# An antibody Fv against a YecA family protein

The target was a YecA family protein from Pseudomonadota, possibly a single domain of it: MFDDANGPKLIYSKYGGPIEEDGITVEVRIYRLETSNEWTLEVVDDTGTSTVWEGTFSSDREAFIEFKLTVEEEGMVTFLNDPLDSEVAPVVRH

The starting binder was an antibody Fv: VH: QVQLQQSAAELARPGASVKMSCKASGYSFRKHAIHWIKQRPGQGLEWIGYIRASDGKTEYNQKFRDKTTLTADKSSSTAYMQLSSLTSEDSAVYYCARLYSPGSRNSYWGQGTLVTVSA VL: QAVVTQESALTTSPGETVTLTCRSSTGAVTEDHYANWVQEKPDHLFTGLIGGTSNRAPGVPARFSGSLIGDKAALTITGAQTEDEAIYFCALRYSSHWVFGGGTKLTVL

Here is the predicted structure of the unmutated complex.
Amino acid sequence: MFDDANGPKLIYSKYGGPIEEDGITVEVRIYRLETSNEWTLEVVDDTGTSTVWEGTFSSDREAFIEFKLTVEEEGMVTFLNDPLDSEVAPVVRH
Amino acid sequence: QVQLQQSAAELARPGASVKMSCKASGYSFRKHAIHWIKQRPGQGLEWIGYIRASDGKTEYNQKFRDKTTLTADKSSSTAYMQLSSLTSEDSAVYYCARLYSPGSRNSYWGQGTLVTVSA
Amino acid sequence: QAVVTQESALTTSPGETVTLTCRSSTGAVTEDHYANWVQEKPDHLFTGLIGGTSNRAPGVPARFSGSLIGDKAALTITGAQTEDEAIYFCALRYSSHWVFGGGTKLTVL
Repeated sequence: MFDDANGPKLIYSKYGGPIEEDGITVEVRIYRLETSNEWTLEVVDDTGTSTVWEGTFSSDREAFIEFKLTVEEEGMVTFLNDPLDSEVAPVVRH
Repeated sequence: QVQLQQSAAELARPGASVKMSCKASGYSFRKHAIHWIKQRPGQGLEWIGYIRASDGKTEYNQKFRDKTTLTADKSSSTAYMQLSSLTSEDSAVYYCARLYSPGSRNSYWGQGTLVTVSA
Repeated sequence: QAVVTQESALTTSPGETVTLTCRSSTGAVTEDHYANWVQEKPDHLFTGLIGGTSNRAPGVPARFSGSLIGDKAALTITGAQTEDEAIYFCALRYSSHWVFGGGTKLTVL
């Protein structure tokens, strides 16, 4: 993630933030470049493991709805780091 | 390696019930839903529903809500589907699968369980 | 209830590019439908190819790609091979429910 004084400026949605469900707390990050209208959805667990959706969203509300749908189908546990998952690294960046 | 190993074929009479299993290995069972899909001979696929392995929450296609019961046992990493009040329309191959969904990058399918309903 | 429609059959030749489509009865297919593409080979062998419109599963050959074209989801095989002869299903997500298309039988001659 870029985060320096001379890098691109990010706008964070108020829909993001810490969210607790199923006894699991994650940080929901919904952000866009200040020069873009495309929002990115990222979810970070308490160990720093990041899940980033490969597509973008036309609104921050749609990104948040997608987070809720993911939790509904998979559960909050899907965001946790699990070394027993030998198939593919869970982190994807665009 | 991720595997979904399904139980053996079932032969049943109309009106009976059958319960089939889907044993997962090679990944953390609690992190992903298990979907169930029906394929009748010579026909396409029908989505039946899913079960969230972490807590047993289910979602059903309305067509199958009164026909099917999905359960899961975390201790054995096994999902189950029960079909009730069987008719000839229930004769099909049934698959368990992990589908691509938000947060899930891989799709895996079981080998299928053939159910034959015959008088 | 939504209906997902695919071509019933397509024929191509080795080395050619072929595109399979997936249409929703409810309107345009978008990223929110989370289009999945699954290959069925003889003896009920199912392989997940593409998820979330364009995300290729690990181990799936690079000749398979997914996209949105017009109002449809699409699976493109660039440089088809004889082993690509199979039935291809798409699935679209409608909120928490999924609907499969009827499948496209691809013949490679």

Binder residues carry the prefix H: (heavy) or L: (light) and are numbered sequentially along each chain; target residues have no prefix. The site centred on an acidic helical stretch from R61 to T78, flanked by the strand and loop around W53 and a loop bearing D82, D85 and E87. All complexes were modelled, so the outcomes are predictions rather than measurements. Each step was compared with the baseline, the best design up to that point.

## Step 1: H:Y108→S

H:Y108, in CDR-H3, lay against E87 and hydrogen-bonded to it. The variant's predicted binding paralleled the baseline's, and it was set aside. Serine made no lasting contact. As the pose shifted, H:R98 lost its salt bridge to E87 while L:E31 gained one to R61, perhaps in compensation.

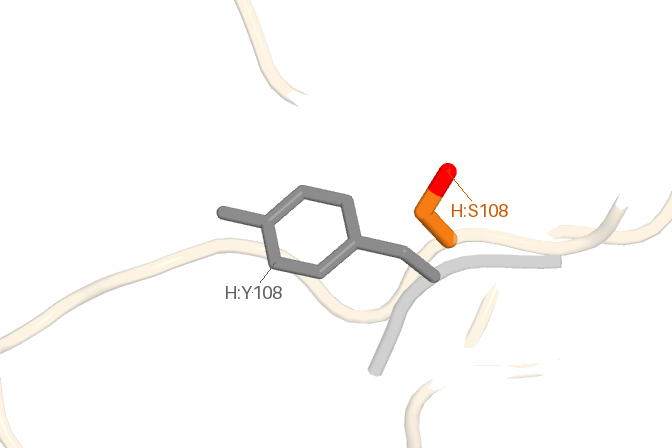
H:Y108→S, with the old side chain gray and the new one orange; target residues, blue in these close-ups, are too distant to appear. Throughout, dashed lines are the polar contacts of just the one model drawn; only those that persist from model to model count as bonds in the text.

## Step 2: H:S54→P and L:R93→S

H:S54, in CDR-H2, grazed E74 and V77, and L:R93, in CDR-L3, formed a salt bridge with E66. With both substituted, the baseline was predicted to remain by far the better binder. No reliable pose emerged. Removing a positive charge from an acidic site or constraining the loop with proline could each have been responsible.

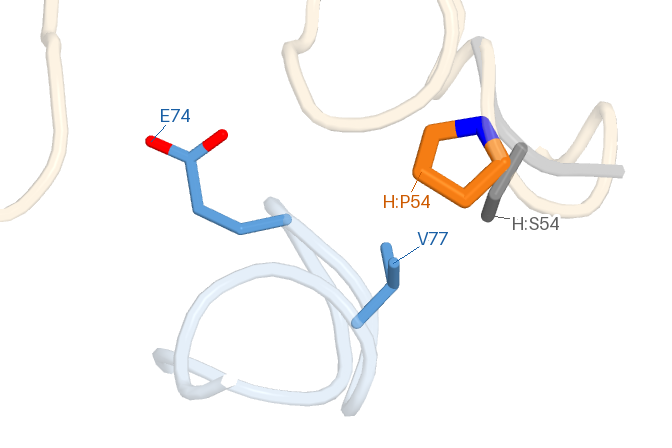
H:S54→P, overlaid on the earlier pose beside E74 and V77.

## Step 3: H:Y100→L

H:Y100, in CDR-H3, had no persistent contact with the target. Once the binder took on leucine, its predicted engagement was enhanced, and this became the baseline. Leucine made no lasting contact either, but the pose moved: H:P102 met T78, L:E31 reached S59 and R61, and H:Y108 lost its hydrogen bond to E87. The smaller side chain may have let the loop settle differently.

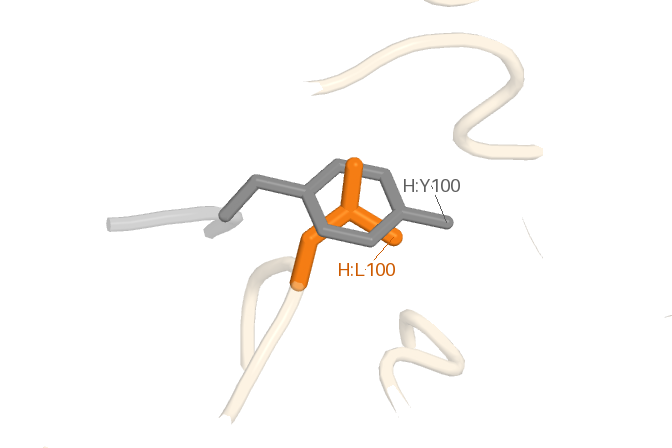
H:Y100→L, with no target residue near enough to show.

## Step 4: H:R30→G and L:E31→S

H:R30, in CDR-H1, paired with D82. L:E31, in CDR-L1, bonded to S59 and R61 but lay near the like charge of E62. The variant behaved as a severely compromised binder in the prediction. Both new residues only brushed the target, and in the shifted pose L:D32 also lost its salt bridge to R61. Weakening both flanks at once probably cost too much.

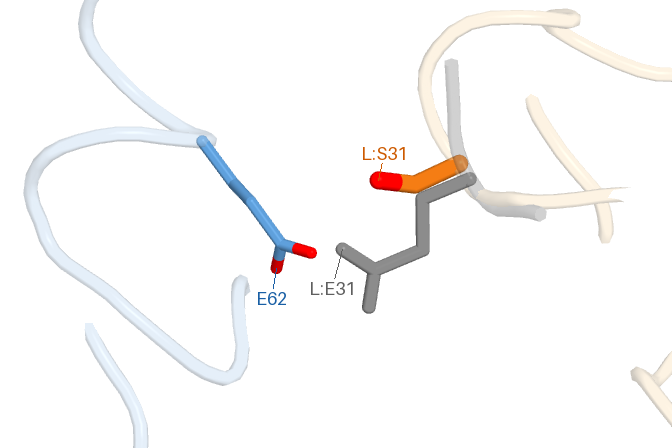
L:E31→S beside E62.

## Step 5: H:R30→L and L:R56→Y

H:R30 paired with D82, while L:R56, in CDR-L2, only skimmed G55. With these substitutions, binding was expected to stay about level, and the baseline was kept. Leucine grazed V77, tyrosine made no lasting contact, and a shift brought CDR-H3 against L69, T70 and E73. The salt bridge to D82 thus appeared dispensable, at least in this pairing.

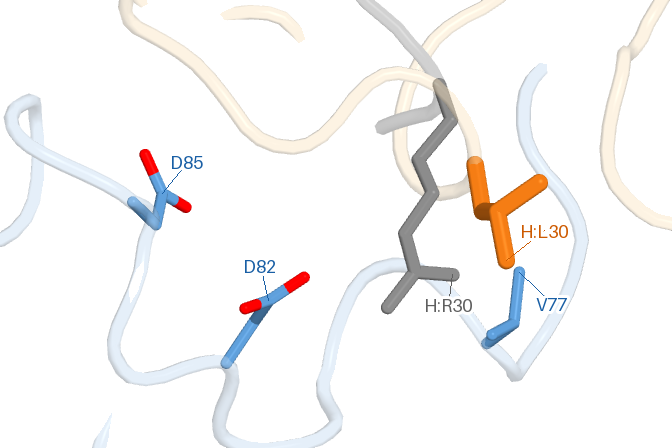
H:R30→L near V77, D82 and D85.

## Step 6: H:H32→N and H:R105→K

H:H32, in CDR-H1, lightly touched E74 and T78, and H:R105, in CDR-H3, rested on W53. The variant's predicted binding fell far below the baseline's. Its pose could not be placed with confidence. Lysine keeps the charge but lacks arginine's flat guanidinium group, which suits aromatic rings; the loss of histidine may equally have mattered.

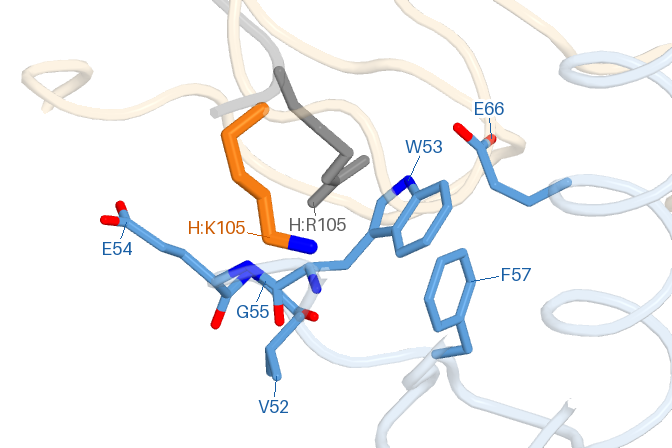
H:R105→K, overlaid on the earlier pose near W53, E54, F57 and E66.

## Step 7: H:S104→T and L:T53→I

H:S104, in CDR-H3, had no steady contact, and L:T53, in CDR-L2, grazed E62. With both changes, the baseline was predicted to be outperformed, and the pair was carried forward. The new side chains only brushed E54 and E62, respectively, but H:G103 gained a backbone-to-backbone hydrogen bond with E54. Branched threonine may have steadied the loop, although neither substitution was tested alone.

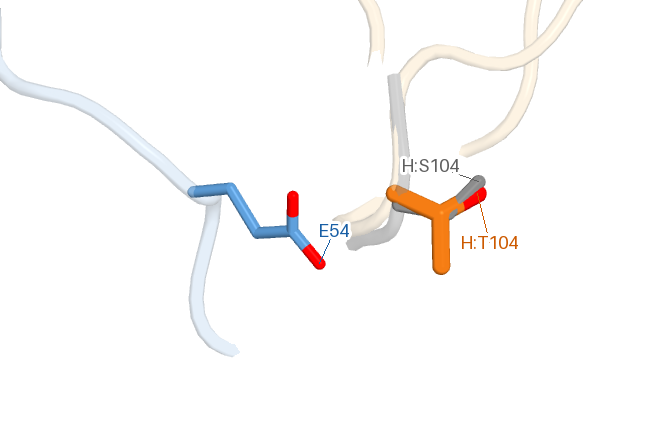
H:S104→T beside E54.

## Step 8: L:V29→I

L:V29, in CDR-L1, made no sustained contact with the target. With isoleucine, predicted engagement was essentially preserved, and the baseline stood. The new residue also stayed clear of the target, so an extra methylene presumably mattered little.

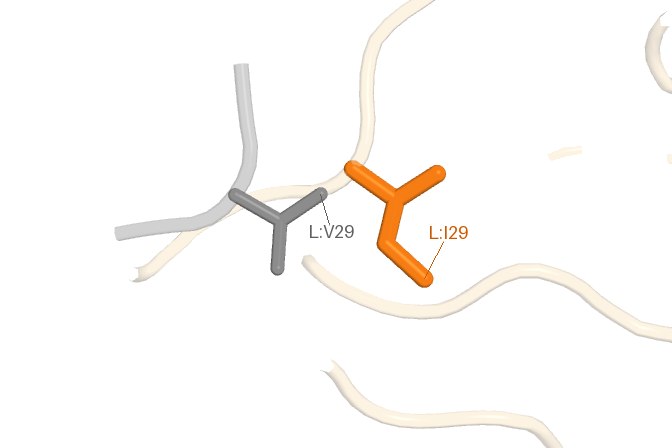
L:V29→I, with no target residue close enough to draw.

## Step 9: H:Y27→D and H:R105→I

H:Y27, in CDR-H1, had no lasting contact, whereas H:R105 lay on W53 and paired with E66. The modelled variant behaved as a much poorer binder. Neither new residue engaged the target, and H:A33 lost its backbone hydrogen bond to E74. Removing a positive charge and adding a negative one probably suited this acidic surface badly.

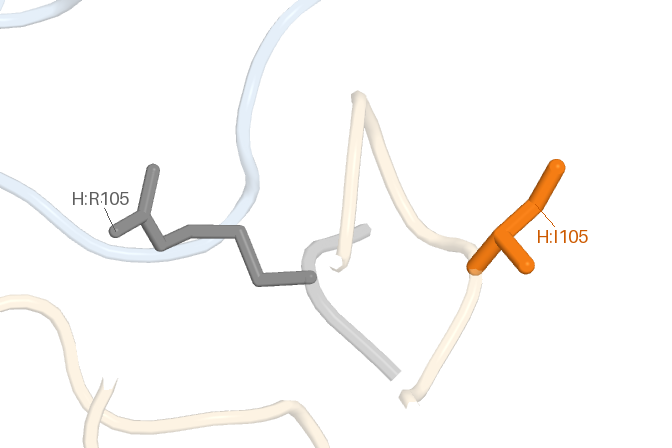
H:R105→I, with no target residue in range.

## Step 10: L:E31→P and L:A57→F

L:E31 bonded to S59 and R61 while pressing against negatively charged E62; L:A57, in CDR-L2, made no steady contact. Binding was expected to increase with this pair, which entered the baseline. Proline rested on E62, and phenylalanine stayed off the target. H:G26, H:Y27 and H:H32 gained contacts with S86, E87 and E74, respectively, while H:R105 left W53 and E66.

Relief of charge repulsion may have helped, but serine had also removed that charge in step 4. Proline's rigidity or the accompanying substitutions could explain the difference.

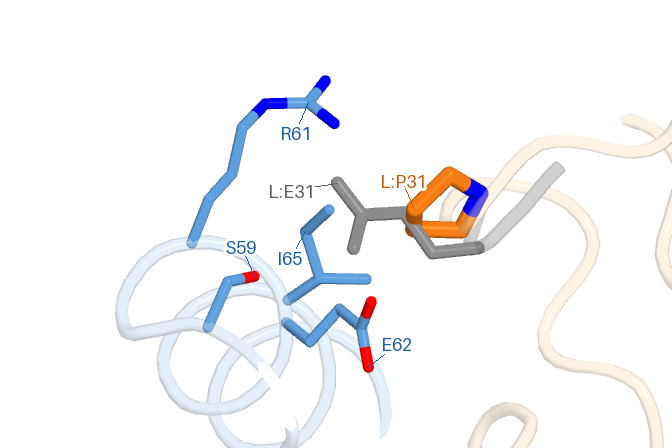
L:E31→P among S59, R61, E62 and I65.

## Step 11: L:D32→Q and L:Y34→V

In CDR-L1, L:D32 paired with R61, while L:Y34 lay against I65 and L69 and hydrogen-bonded to the I65 backbone. The variant was predicted to underperform the baseline by a wide margin. Glutamine met F57, valine made no lasting contact, and H:H32 and H:L100 lost their hold on E74 and L69, respectively. The loop had probably lost both its charge pairing and its reach to the helix.

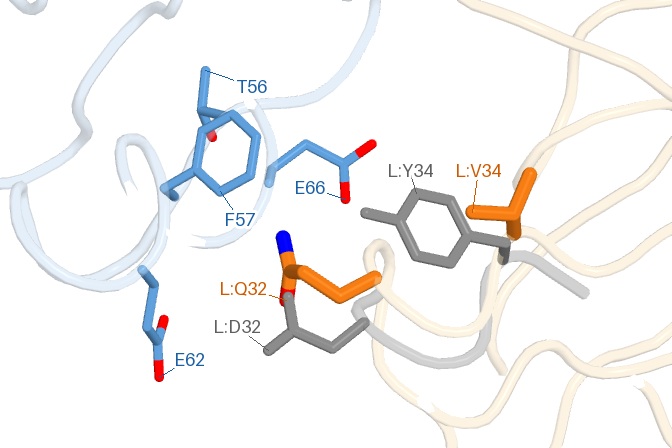
L:D32→Q and L:Y34→V near T56, F57, E62 and E66.

## Step 12: H:N106→I

H:N106, in CDR-H3, made only glancing contact with E87. With isoleucine there, the baseline remained the better predicted binder. Isoleucine did not engage the target. H:R105 returned to W53 and E66, while CDR-H1 lost contacts with E74, D85 and E87, suggesting an indirect effect through loop shape.

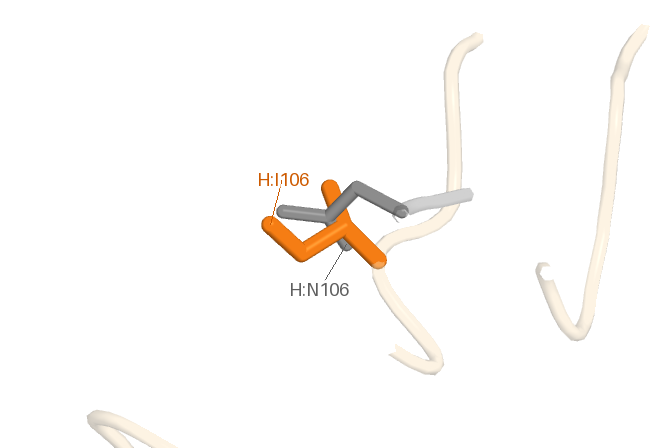
H:N106→I, with no target residue near enough to appear.

## Step 13: H:G103→L and L:N55→R

H:G103 shared a backbone hydrogen bond with E54. L:N55, in CDR-L2, bonded to the backbone of G55 and T56 and lay against G55 and F57. When the binder took on both substitutions, its predicted engagement was greatly impaired. Leucine met T51, and arginine reached W53 and E66, but those backbone bonds vanished, as did heavy-chain contacts with S86 and E87. The added bulk probably disrupted a close fit that a new salt bridge could not replace.

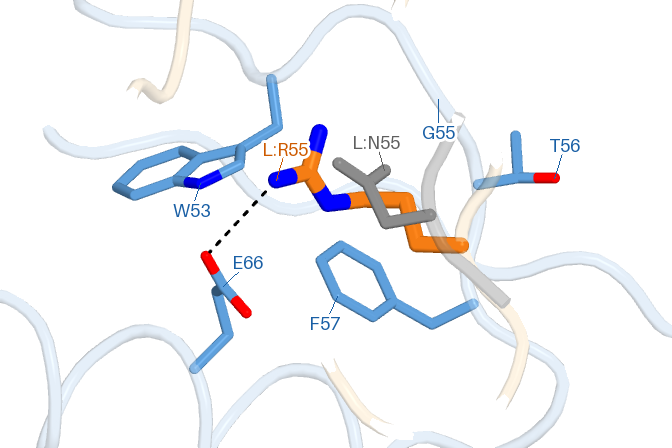
L:N55→R among W53, G55, T56, F57 and E66.

## Step 14: L:Y34→R

L:Y34 lay against I65 and L69 and bonded to the I65 backbone. The arginine variant behaved as a roughly equivalent binder in the prediction and was not adopted. Arginine kept the L69 contact, paired with E66 and E73, and hydrogen-bonded to T70. Losses in CDR-H1, at E74, D85 and E87, may have offset these gains.

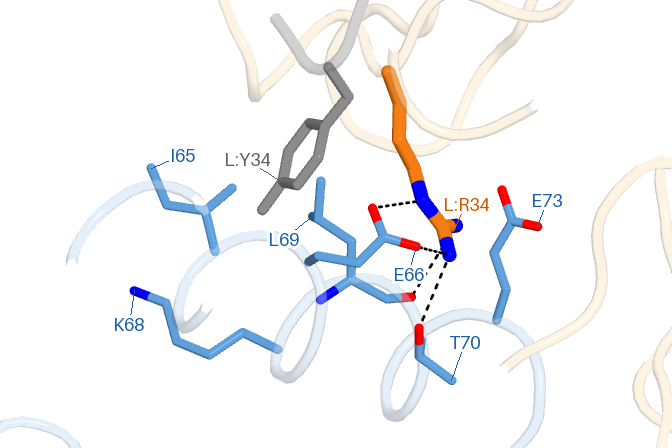
L:Y34→R among I65, E66, L69, T70 and E73.

## Step 15: H:H35→E

H:H35, in CDR-H1, hydrogen-bonded to E73. With glutamate, binding was expected to decrease relative to the baseline. The substitution put a negative charge beside E73, and H:G103 and L:N55 lost bonds to the E54–T56 backbone. Exchanging a hydrogen bond for repulsion was the likely cause.

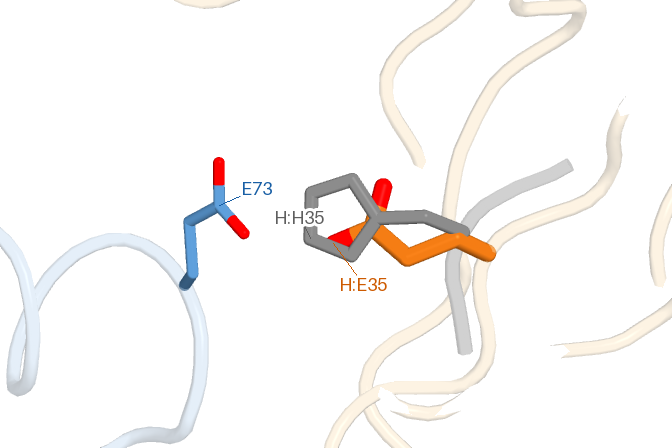
H:H35→E beside E73.

## Step 16: L:P31→E and L:D32→G

L:P31 rested on E62, and L:D32 formed a salt bridge with R61. The variant's predicted binding underperformed the baseline's. Glutamate only brushed T56, glycine made no steady contact, and the bonds from H:H32 to E74 and H:G103 to E54 disappeared. Losing the R61 pairing, a more flexible loop, or both may have been responsible.

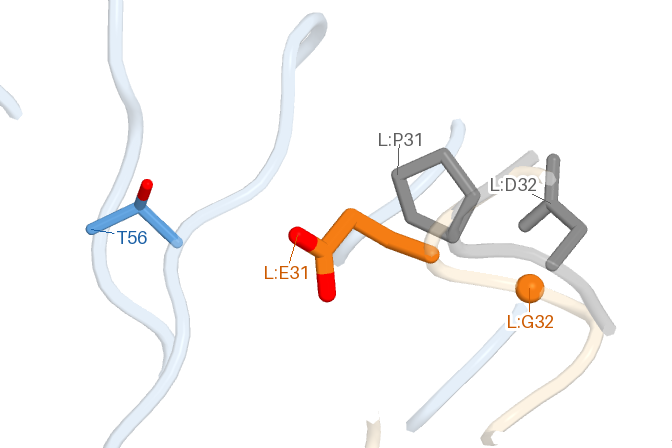
L:P31→E and L:D32→G near T56.

## The resulting design

The best design came from step 10 and carried H:Y100→L, H:S104→T, L:T53→I, L:E31→P and L:A57→F: VH: QVQLQQSAAELARPGASVKMSCKASGYSFRKHAIHWIKQRPGQGLEWIGYIRASDGKTEYNQKFRDKTTLTADKSSSTAYMQLSSLTSEDSAVYYCARLLSPGTRNSYWGQGTLVTVSA VL: QAVVTQESALTTSPGETVTLTCRSSTGAVTPDHYANWVQEKPDHLFTGLIGGISNRFPGVPARFSGSLIGDKAALTITGAQTEDEAIYFCALRYSSHWVFGGGTKLTVL

It was predicted to bind far better than the starting Fv, with a confidently modelled interface.

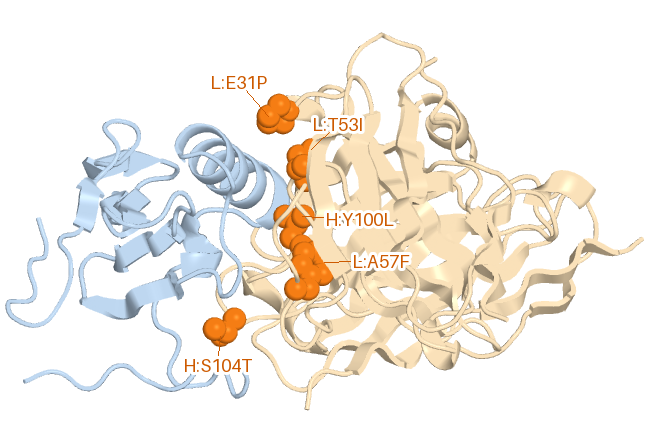
The final complex, with the target pale blue, the binder pale orange and the substituted side chains as orange spheres.

## What the target wanted

The predictions favored positive charges and hydrogen-bond donors facing the acidic surface. H:K31 paired with D85, H:R98 with E87, and L:R93 with E72 and E73, while H:H32 bonded to E74, and H:H35 and L:W98 to E73. H:R52 held the backbone of V71 and E72. Arginine seemed preferable at H:105, although its partners varied and it was never replaced alone. An acid had a clear role at L:D32, opposite R61.

Along the helix, the models favored leucine at H:100, which ended up against L69, E73 and E74, and a long side chain at L:34, either tyrosine or arginine. Proline at L:31 and threonine at H:104 belonged to favorable pairs. Beside the E54–T56 backbone, small H:G103 and polar L:N55 supplied the hydrogen bonds.

The predictions disfavored an acid beside E73, isoleucine at H:106, added bulk at H:103 and L:55 together, and paired changes that stripped CDR-L1 of its contacts. Extra salt bridges alone did not ensure better predicted binding; the favored substitutions were modest at the interface and seemed to improve the fit of the surrounding loops.